The target was 5-carboxymethyl-2-hydroxymuconate isomerase from Acinetobacter.

Target sequence: MPHIHLEYSDQLQALEMKPLLSRINRTLVENGLFGNASDIKSRAICQQDYVIGLDESAQAYVHAKISILKGRSTALKQEISRTVLEVLQDYLPPQNELTLQLCVEILEMDPDIYSKAIIHP

Starting minibinder sequence: SPFAGYSEDALRDKATLAYIYAVRAARGLMRVSEEDLREMARAIAEFLRRYPDDPEFRRLYENLERVVREGEARGNPSARALRRYLEAQ

A model of the two together, with the target as the first chain:
């Protein structure tokens, strides 16, 4: 852990998501929010079937889900979500005629039922 | 002690915020006054004094020590001040 899942609406499909994911991971480590960069696994999925509200205006979204083990303080979780939101805002500047909704969510995993192994070469 | 009335959760939040800002200051990502750096060091030290076996905060503190050493090597004045204030505790 941690695991980061970005899902985004397909109006944004021209964006290069690997540089965004790299910037998220780097920024989280630089701000001291995670200690070991190699533990952060980030991925992005373009959504083709979605509806935003009542589908009456041109809207796009990015939803970041950040899964971490339980036990971190509220202050640390708040800073993680705020930091990721800032990276999204910096990477996704305002678009003409398109409203962007950027959302970041912290999800907590129970350490008693999370399993991880590393296979070394 | 300025933290005499703090619950574990309140002190954890205070010390965690102090840690986050201390890392940013020592890396030059944020300007923090020396007075605030001293107060942040006090909060961090008080949490470690009360809860020395807390595994999460030990990892945070180990990272802060490393970041402060790196910042000192680069001549960052906040890192130098933090080293002094943390050592004074």
């Amino acid at each position: 852990m941690p695991h980061i899942h970005l899902e985004y609406s397909d109006q944004l499909q021209a964006l290069e998501m690997k540089p965004l994911l790299s910037r998220i991971n780097r920024t989280l480590v630089e701000n001291g929010l995670f200690g070991n960069a190699s533990d952060i696994k980030s991925r992005a999925i373009c959504q083709q079937d979605y509806v935003i509200g009542l589908d009456e205006s041109a809207q796009a979204y990015v939803h970041a889900k950040i899964s971490i083990l339980k036990g971190r303080s509220t202050a640390l979780k708040q800073e993680i979500s705020r930091t990721v939101l800032e990276v999204l805002q910096d990477y996704l500047p305002p678009q003409n005629e398109l409203t962007l909704q950027l959302c970041v969510e912290i999800l907590e995993m129970d350490p008693d039922i999370y399993s991880k192994a590393i296979i070394h070469p | 002690s300025p933290f005499a009335g703090y619950s574990e959760d309140a002190l954890r939040d205070k010390a965690t915020l102090a840690y986050i800002y201390a890392v940013r200051a020592a890396r030059g990502l944020m300007r923090v006054s020396e007075e605030d750096l001293r107060e942040m060091a006090r909060a961090i030290a008080e949490f470690l004094r009360r809860y020395p076996d807390d595994p999460e905060f030990r990892r945070l503190y180990e990272n802060l020590e490393r970041v402060v050493r790196e910042g000192e090597a680069r001549g960052n004045p906040s890192a130098r001040a933090l080293r002094r204030y943390l050592e004074a505790q």

Every structure here was computed, and every binding outcome was a prediction drawn from a modelled interface, not a measurement.

## Candidate 1

We began with Thr16→Val + Glu35→Arg + Asn63→Glu in the binder, and its predicted consequence for complex formation: a loss. Thr16, on the binder's first helix, had rested against the target's Ala75 and Leu76. Valine kept that shape but gave up the hydroxyl, while the other mutations changed charges at positions with little or no target contact. The candidate could not be placed reliably on the target, so the cause remained open, and the starting design stayed.

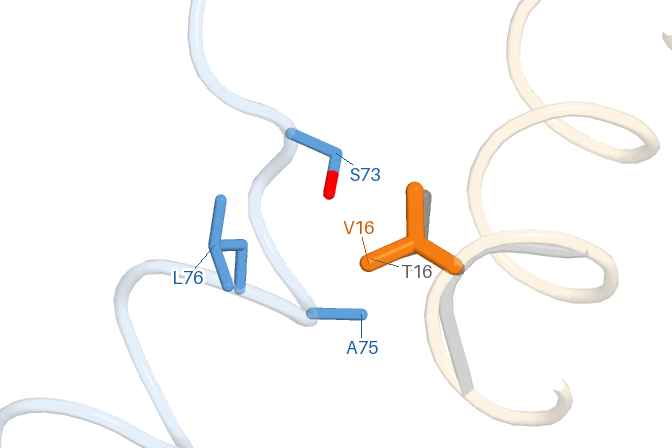
Thr16→Val is overlaid on the earlier pose, with the old side chain gray, the new one orange, and target Ser73, Ala75 and Leu76 blue. Only one of the repeated predictions is pictured each time, with dashes for its possible hydrogen bonds; only those that persist from model to model count as bonds in the text.

## Candidate 2

When Asp13→Arg + Arg27→Leu + Leu60→Pro was applied, contact with the target was predicted to weaken. The binder's Arg27 had hydrogen-bonded to the backbone of target Val29 and Glu30, which a leucine side chain cannot do. Arg13 reversed a charge beside target Ala75, and proline may have disturbed the binder's third helix. No trustworthy pose emerged to separate these possibilities.

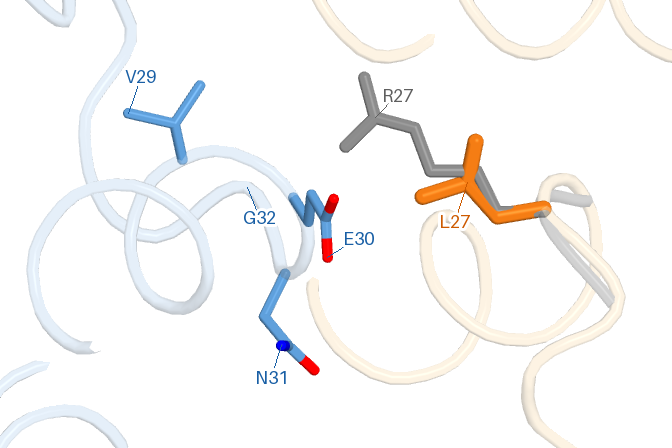
Arg27→Leu is laid onto the earlier pose beside target Val29, Glu30, Asn31 and Gly32.

## Candidate 3

Where Asp13→Glu + Tyr19→Phe + Tyr85→Ile was made, the binder's predicted affinity slipped. Its Tyr19 had lain against target Gly32 and hydrogen-bonded to that residue's backbone. Phenylalanine kept the ring without the hydroxyl, a plausible cost. But the binder's position 13 also grew longer, its fourth helix lost an aromatic ring, and the new arrangement was uncertain.

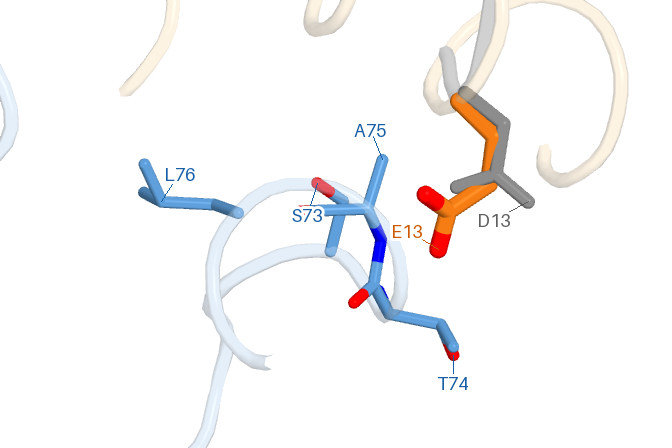
Asp13→Glu is superimposed on the earlier pose near target Ser73, Thr74, Ala75 and Leu76.

## Candidate 4

Next came Leu17→Thr + Arg27→Lys, and its computed effect on complex formation: a loss. Threonine offered less nonpolar surface where the binder's Leu17 had met target Ala75. Lysine preserved the charge at binder position 27, but perhaps lacked arginine's reach and spread of hydrogen-bond donors for the target backbone. Without a dependable pose, both ideas remained inferences.

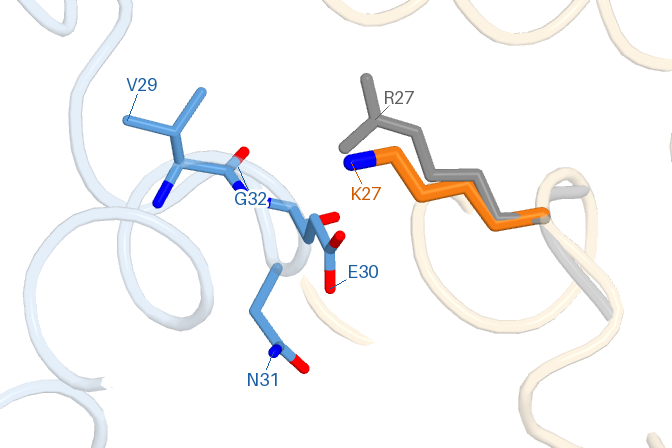
Arg27→Lys appears on the earlier pose with target residues Val29 through Gly32.

## Candidate 5

With Asp13→Asn + Thr16→Trp + Ile20→Lys applied, binding was expected to weaken. The binder's Ile20 had nestled against target Leu33, Leu76 and Glu79. Lysine might have suited the glutamate, but it also brought a charge toward two leucines, and tryptophan may have crowded the site one helical turn away. No convincing placement was found.

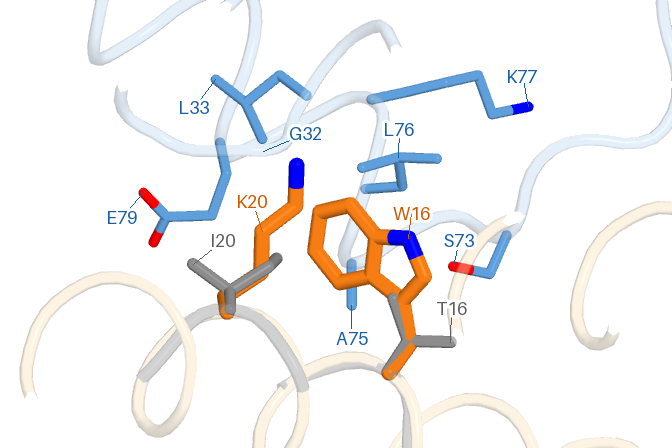
Ile20→Lys + Thr16→Trp is overlaid on the earlier pose near target Leu33, Ala75, Leu76 and Glu79.

## Candidate 6

Where Tyr19→Phe + Ile20→Thr + Glu56→Lys was introduced, modelled affinity fell. The binder lost its hydroxyl near target Gly32 and some nonpolar surface at position 20. Its Glu56, on the third helix, had touched target Arg72, so lysine risked repulsion there. Any of these could have mattered, and the complex was too uncertain to say which.

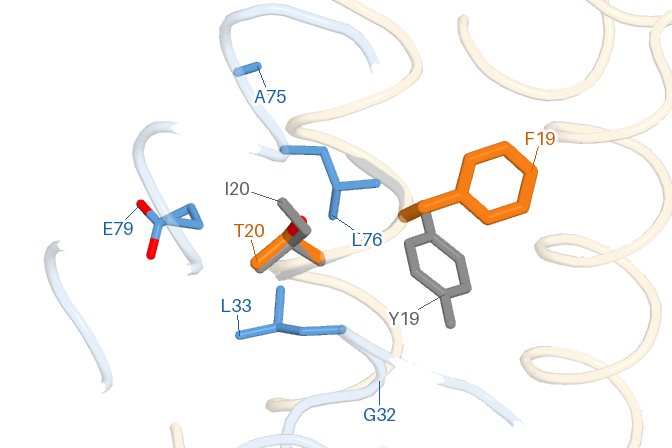
Ile20→Thr + Tyr19→Phe is set on the earlier pose beside target Gly32, Leu33, Leu76 and Glu79.

## Candidate 7

For Asp13→Glu + Val23→Arg, the predicted consequence was a loss in complex formation. On the binder's first helix, Asp13 had touched target Ala75, and Val23 had leaned on target Asn31. Both replacements were longer, and arginine may have been hard to accommodate where a compact valine had fitted, although no reliable pose showed this.

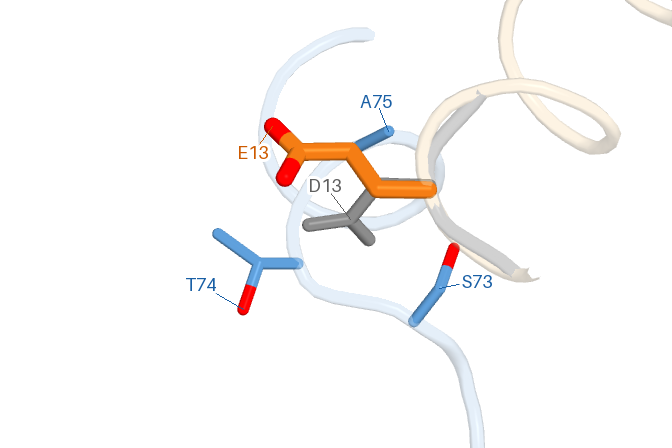
Asp13→Glu is drawn on the earlier pose with target Ser73, Thr74 and Ala75.

## Candidate 8

When Arg27→Leu + Leu60→Gly was applied, the binder's hold was predicted to loosen. Once again it gave up the arginine that bonded to the backbone of target Val29 and Glu30. Its Leu60 had only grazed target Gly32, but glycine could have destabilized the third helix. The placement was unresolved, so neither mutation could take the blame alone.

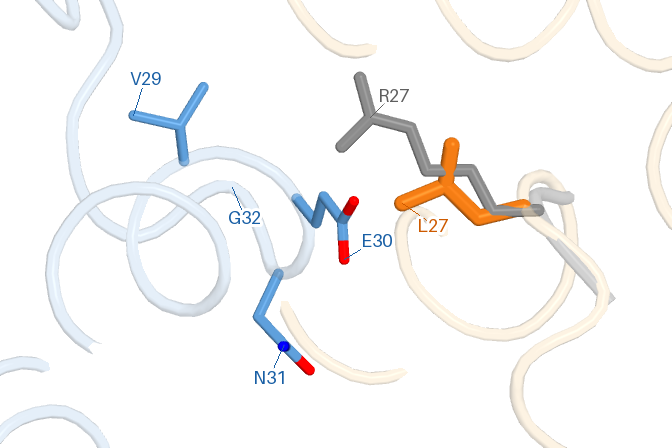
Arg27→Leu is superimposed on the earlier pose next to target residues Val29 through Gly32.

## Candidate 9

With Thr16→Val + Tyr19→Gln + Asn63→Tyr, computed affinity slipped. Glutamine could still form hydrogen bonds, but it lacked the ring that the binder's Tyr19 had laid against target Gly32. Tyrosine added bulk at binder position 63, on the fringe of that same site. Whatever valine offered near target Ala75 and Leu76, the combination yielded no well-defined complex.

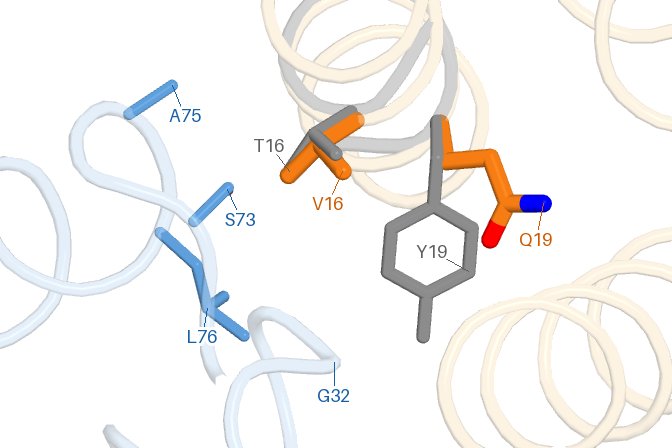
Thr16→Val + Tyr19→Gln is laid onto the earlier pose by target Gly32, Ser73, Ala75 and Leu76.

## Candidate 10

Then came Arg12→Phe + Arg27→Glu + Leu29→Asp, and its modelled consequence for binding: a loss. The binder's Arg12 had touched target Ser73, while its Arg27 and, faintly, its loop residue Leu29 had met target Glu30. Two new acids near that glutamate probably invited repulsion, though there was no credible pose to check this against.

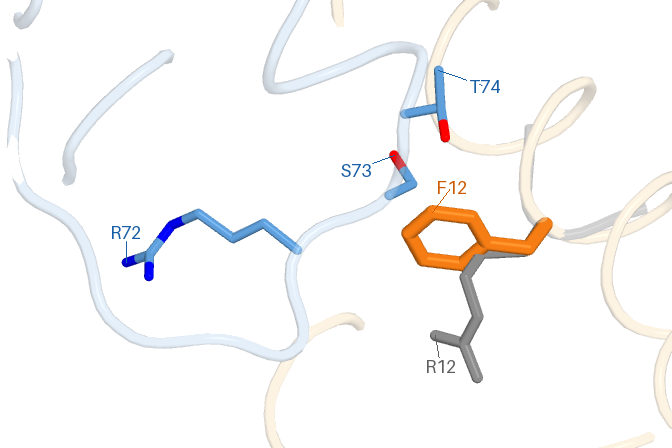
Arg12→Phe is overlaid on the earlier pose near target Arg72, Ser73 and Thr74.

## Candidate 11

When Val23→His + Arg24→Tyr was applied, contact with the target was expected to weaken. The binder's Arg24 had made a hydrogen bond to target Asn31 and a salt bridge to Glu79, despite the nearby positive charge of target Arg82. Tyrosine could not keep that bridge, and histidine put a larger, polar ring beside Asn31. The new contacts could not be established, and the starting sequence remained the best design so far.

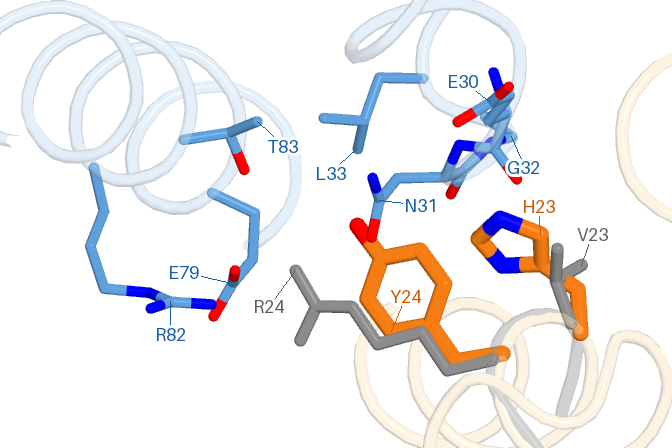
Arg24→Tyr + Val23→His appears on the earlier pose with target Asn31, Glu79, Arg82 and their neighbours.

## Candidate 12

Where Thr16→Ile + Leu17→Arg + Leu29→His was made, predicted affinity climbed sharply. The binder's Ile16 still met target Ala75 and Leu76, now with a larger nonpolar surface. Its position 17 traded contact with Ala75 for a salt bridge to target Glu79, albeit near target Arg82, and His29 settled against target Glu30, which leucine had only brushed.

Other contacts shifted too. The binder's Glu56 gained a hydrogen bond to target Ser73 and contact with Leu76, and its Arg12 moved from target Ser73 to Ala75. Its Asp13 and Ile20 let go of target Ala75 and Leu76, respectively. The salt bridge and fuller packing plausibly helped, but no mutation was tested alone. All three were carried forward in the best design so far.

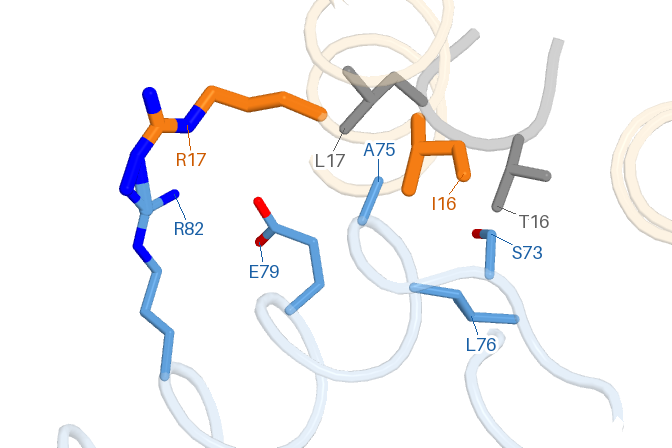
Thr16→Ile + Leu17→Arg is shown with target Ser73, Ala75, Leu76, Glu79 and Arg82.

## Candidate 13

For Ile20→His + Glu56→Tyr + Leu60→Asn, the predicted consequence for complex formation was a large loss against that new design. Histidine brought a polar ring where the binder's Ile20 had met target Asn31, Leu33 and Glu79. Tyrosine probably could not reproduce the bonds from binder Glu56 to the backbone and side chain of target Ser73, and asparagine may have unsettled the third helix. No dependable pose emerged.

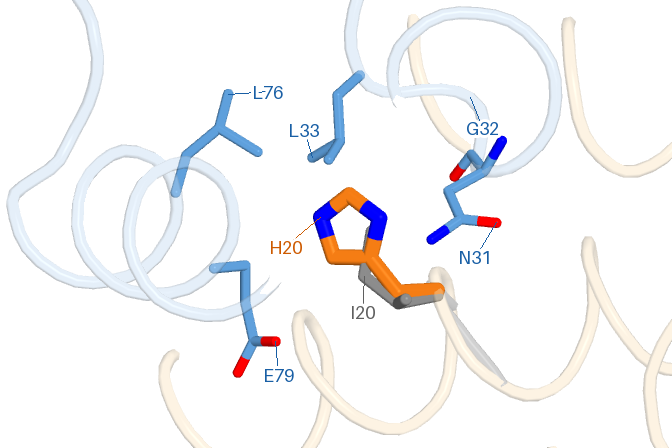
Ile20→His is set on the earlier pose among target Asn31, Gly32, Leu33, Leu76 and Glu79.

## Candidate 14

When Ile16→Gln + His29→Leu + Asn63→Glu was applied, binding was predicted to weaken greatly. Glutamine offered a polar amide to the target's nonpolar Ala75 and Leu76, seemingly a poor match. The binder also lost the histidine that had rested on target Glu30 and gained a charge near target Gly32. With its placement in doubt, these effects could not be untangled.

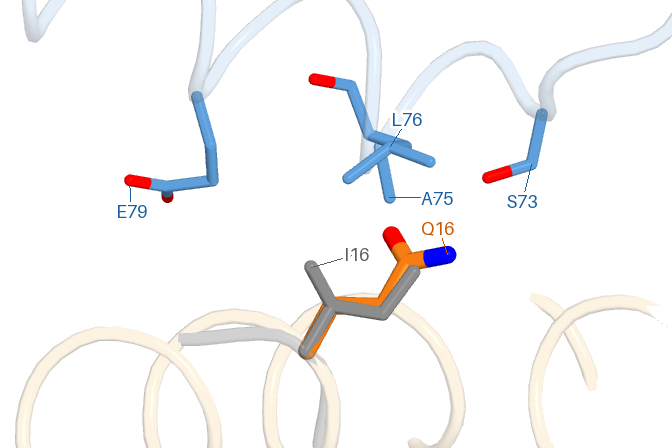
Ile16→Gln is overlaid on the earlier pose beside target Ser73, Ala75, Leu76 and Glu79.

## Candidate 15

Where Lys14→Arg + Ile20→Val was made, modelled affinity climbed. Neither lysine nor arginine at binder position 14 made lasting contact with the target. Val20, one carbon smaller than isoleucine, stayed against target Asn31 and Glu79 but no longer reached Leu33. The contacts did not explain the gain, though a smaller side chain may have let the helix sit more comfortably. Both mutations joined the best design so far.

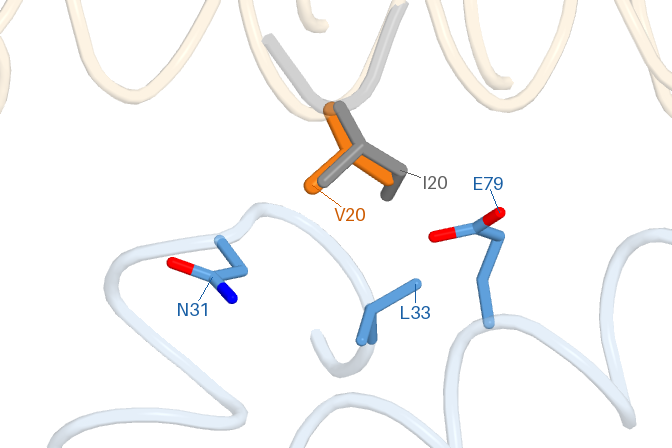
Ile20→Val is shown with target Asn31, Leu33 and Glu79.

## Candidate 16

Next was Arg12→Pro + Arg17→Lys + Arg27→Val, and its computed consequence for complex formation: a large loss. The binder's Pro12 scarcely reached target Ala75 and may have strained the first helix. Its Lys17 lost arginine's packing and the salt bridge to target Glu79, yet stayed near the like charge of target Arg82. Its Val27 lost the hydrogen bonds to the backbone of target Val29 and Glu30. Each change could have contributed, and none was kept.

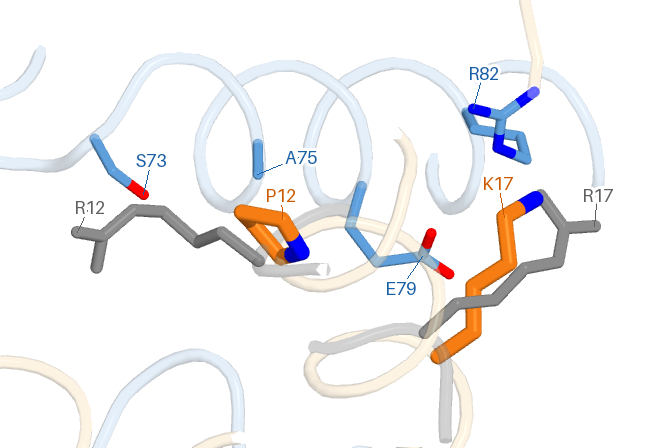
Arg17→Lys + Arg12→Pro is drawn beside target Ser73, Ala75, Glu79 and Arg82.

## Candidate 17

When Arg12→Met + His29→Tyr was applied, binding was expected to weaken substantially. Yet the binder's Met12 kept contact with target Ala75 and added Ser73, while its Tyr29 stayed against target Glu30 and added a hydrogen bond to it. These contacts did not account for the result, a reminder that extra interactions need not improve a prediction.

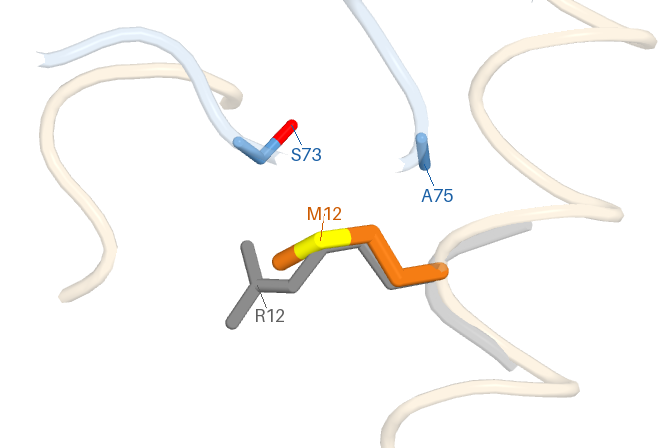
Arg12→Met is shown next to target Ser73 and Ala75.

## The design and its interface

The best design overall was candidate 15, predicted to bind far better than the start. It carried Lys14→Arg + Thr16→Ile + Leu17→Arg + Ile20→Val + Leu29→His, and its interface was modelled with confidence.

Final sequence: SPFAGYSEDALRDRAIRAYVYAVRAARGHMRVSEEDLREMARAIAEFLRRYPDDPEFRRLYENLERVVREGEARGNPSARALRRYLEAQ

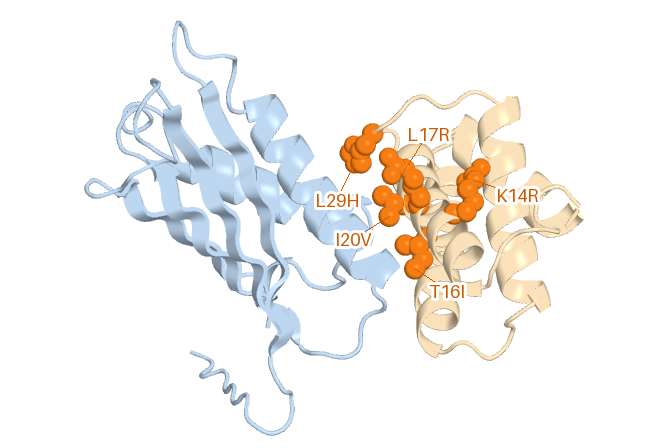
The whole final complex is shown with the target pale blue, the binder pale orange, and side chains that differ from the start as orange spheres.

So what did this target want from a binder? The predictions favored a first helix spanning two patches. At the target's Ala75, Leu76 and Glu79, they favored nonpolar Ile16 and compact Val20 on the binder, with Arg17 supplying a salt bridge and Arg12 resting alongside. From the third helix, Glu56 added hydrogen bonds to target Ser73.

At the target's Val29 through Gly32, they favored binder side chains able to hydrogen-bond to backbone, namely Tyr19 and Arg27. Around these, the binder's Val23 and Arg24 lay against target Asn31, and its His29 against target Glu30.

The predictions went against candidates with polar residues at binder position 20, glutamine or tryptophan at 16, proline or glycine within the helices, or any tested replacement of Arg12, Tyr19, Arg27 or Glu56. Even close relatives of the favored residues, such as valine at 16 or lysine at 17 or 27, appeared only in losing candidates. Because mutations always came in groups, these preferences were best supported as a combination: closely fitted nonpolar side chains in the middle, flanked by polar ones able to reach their partners.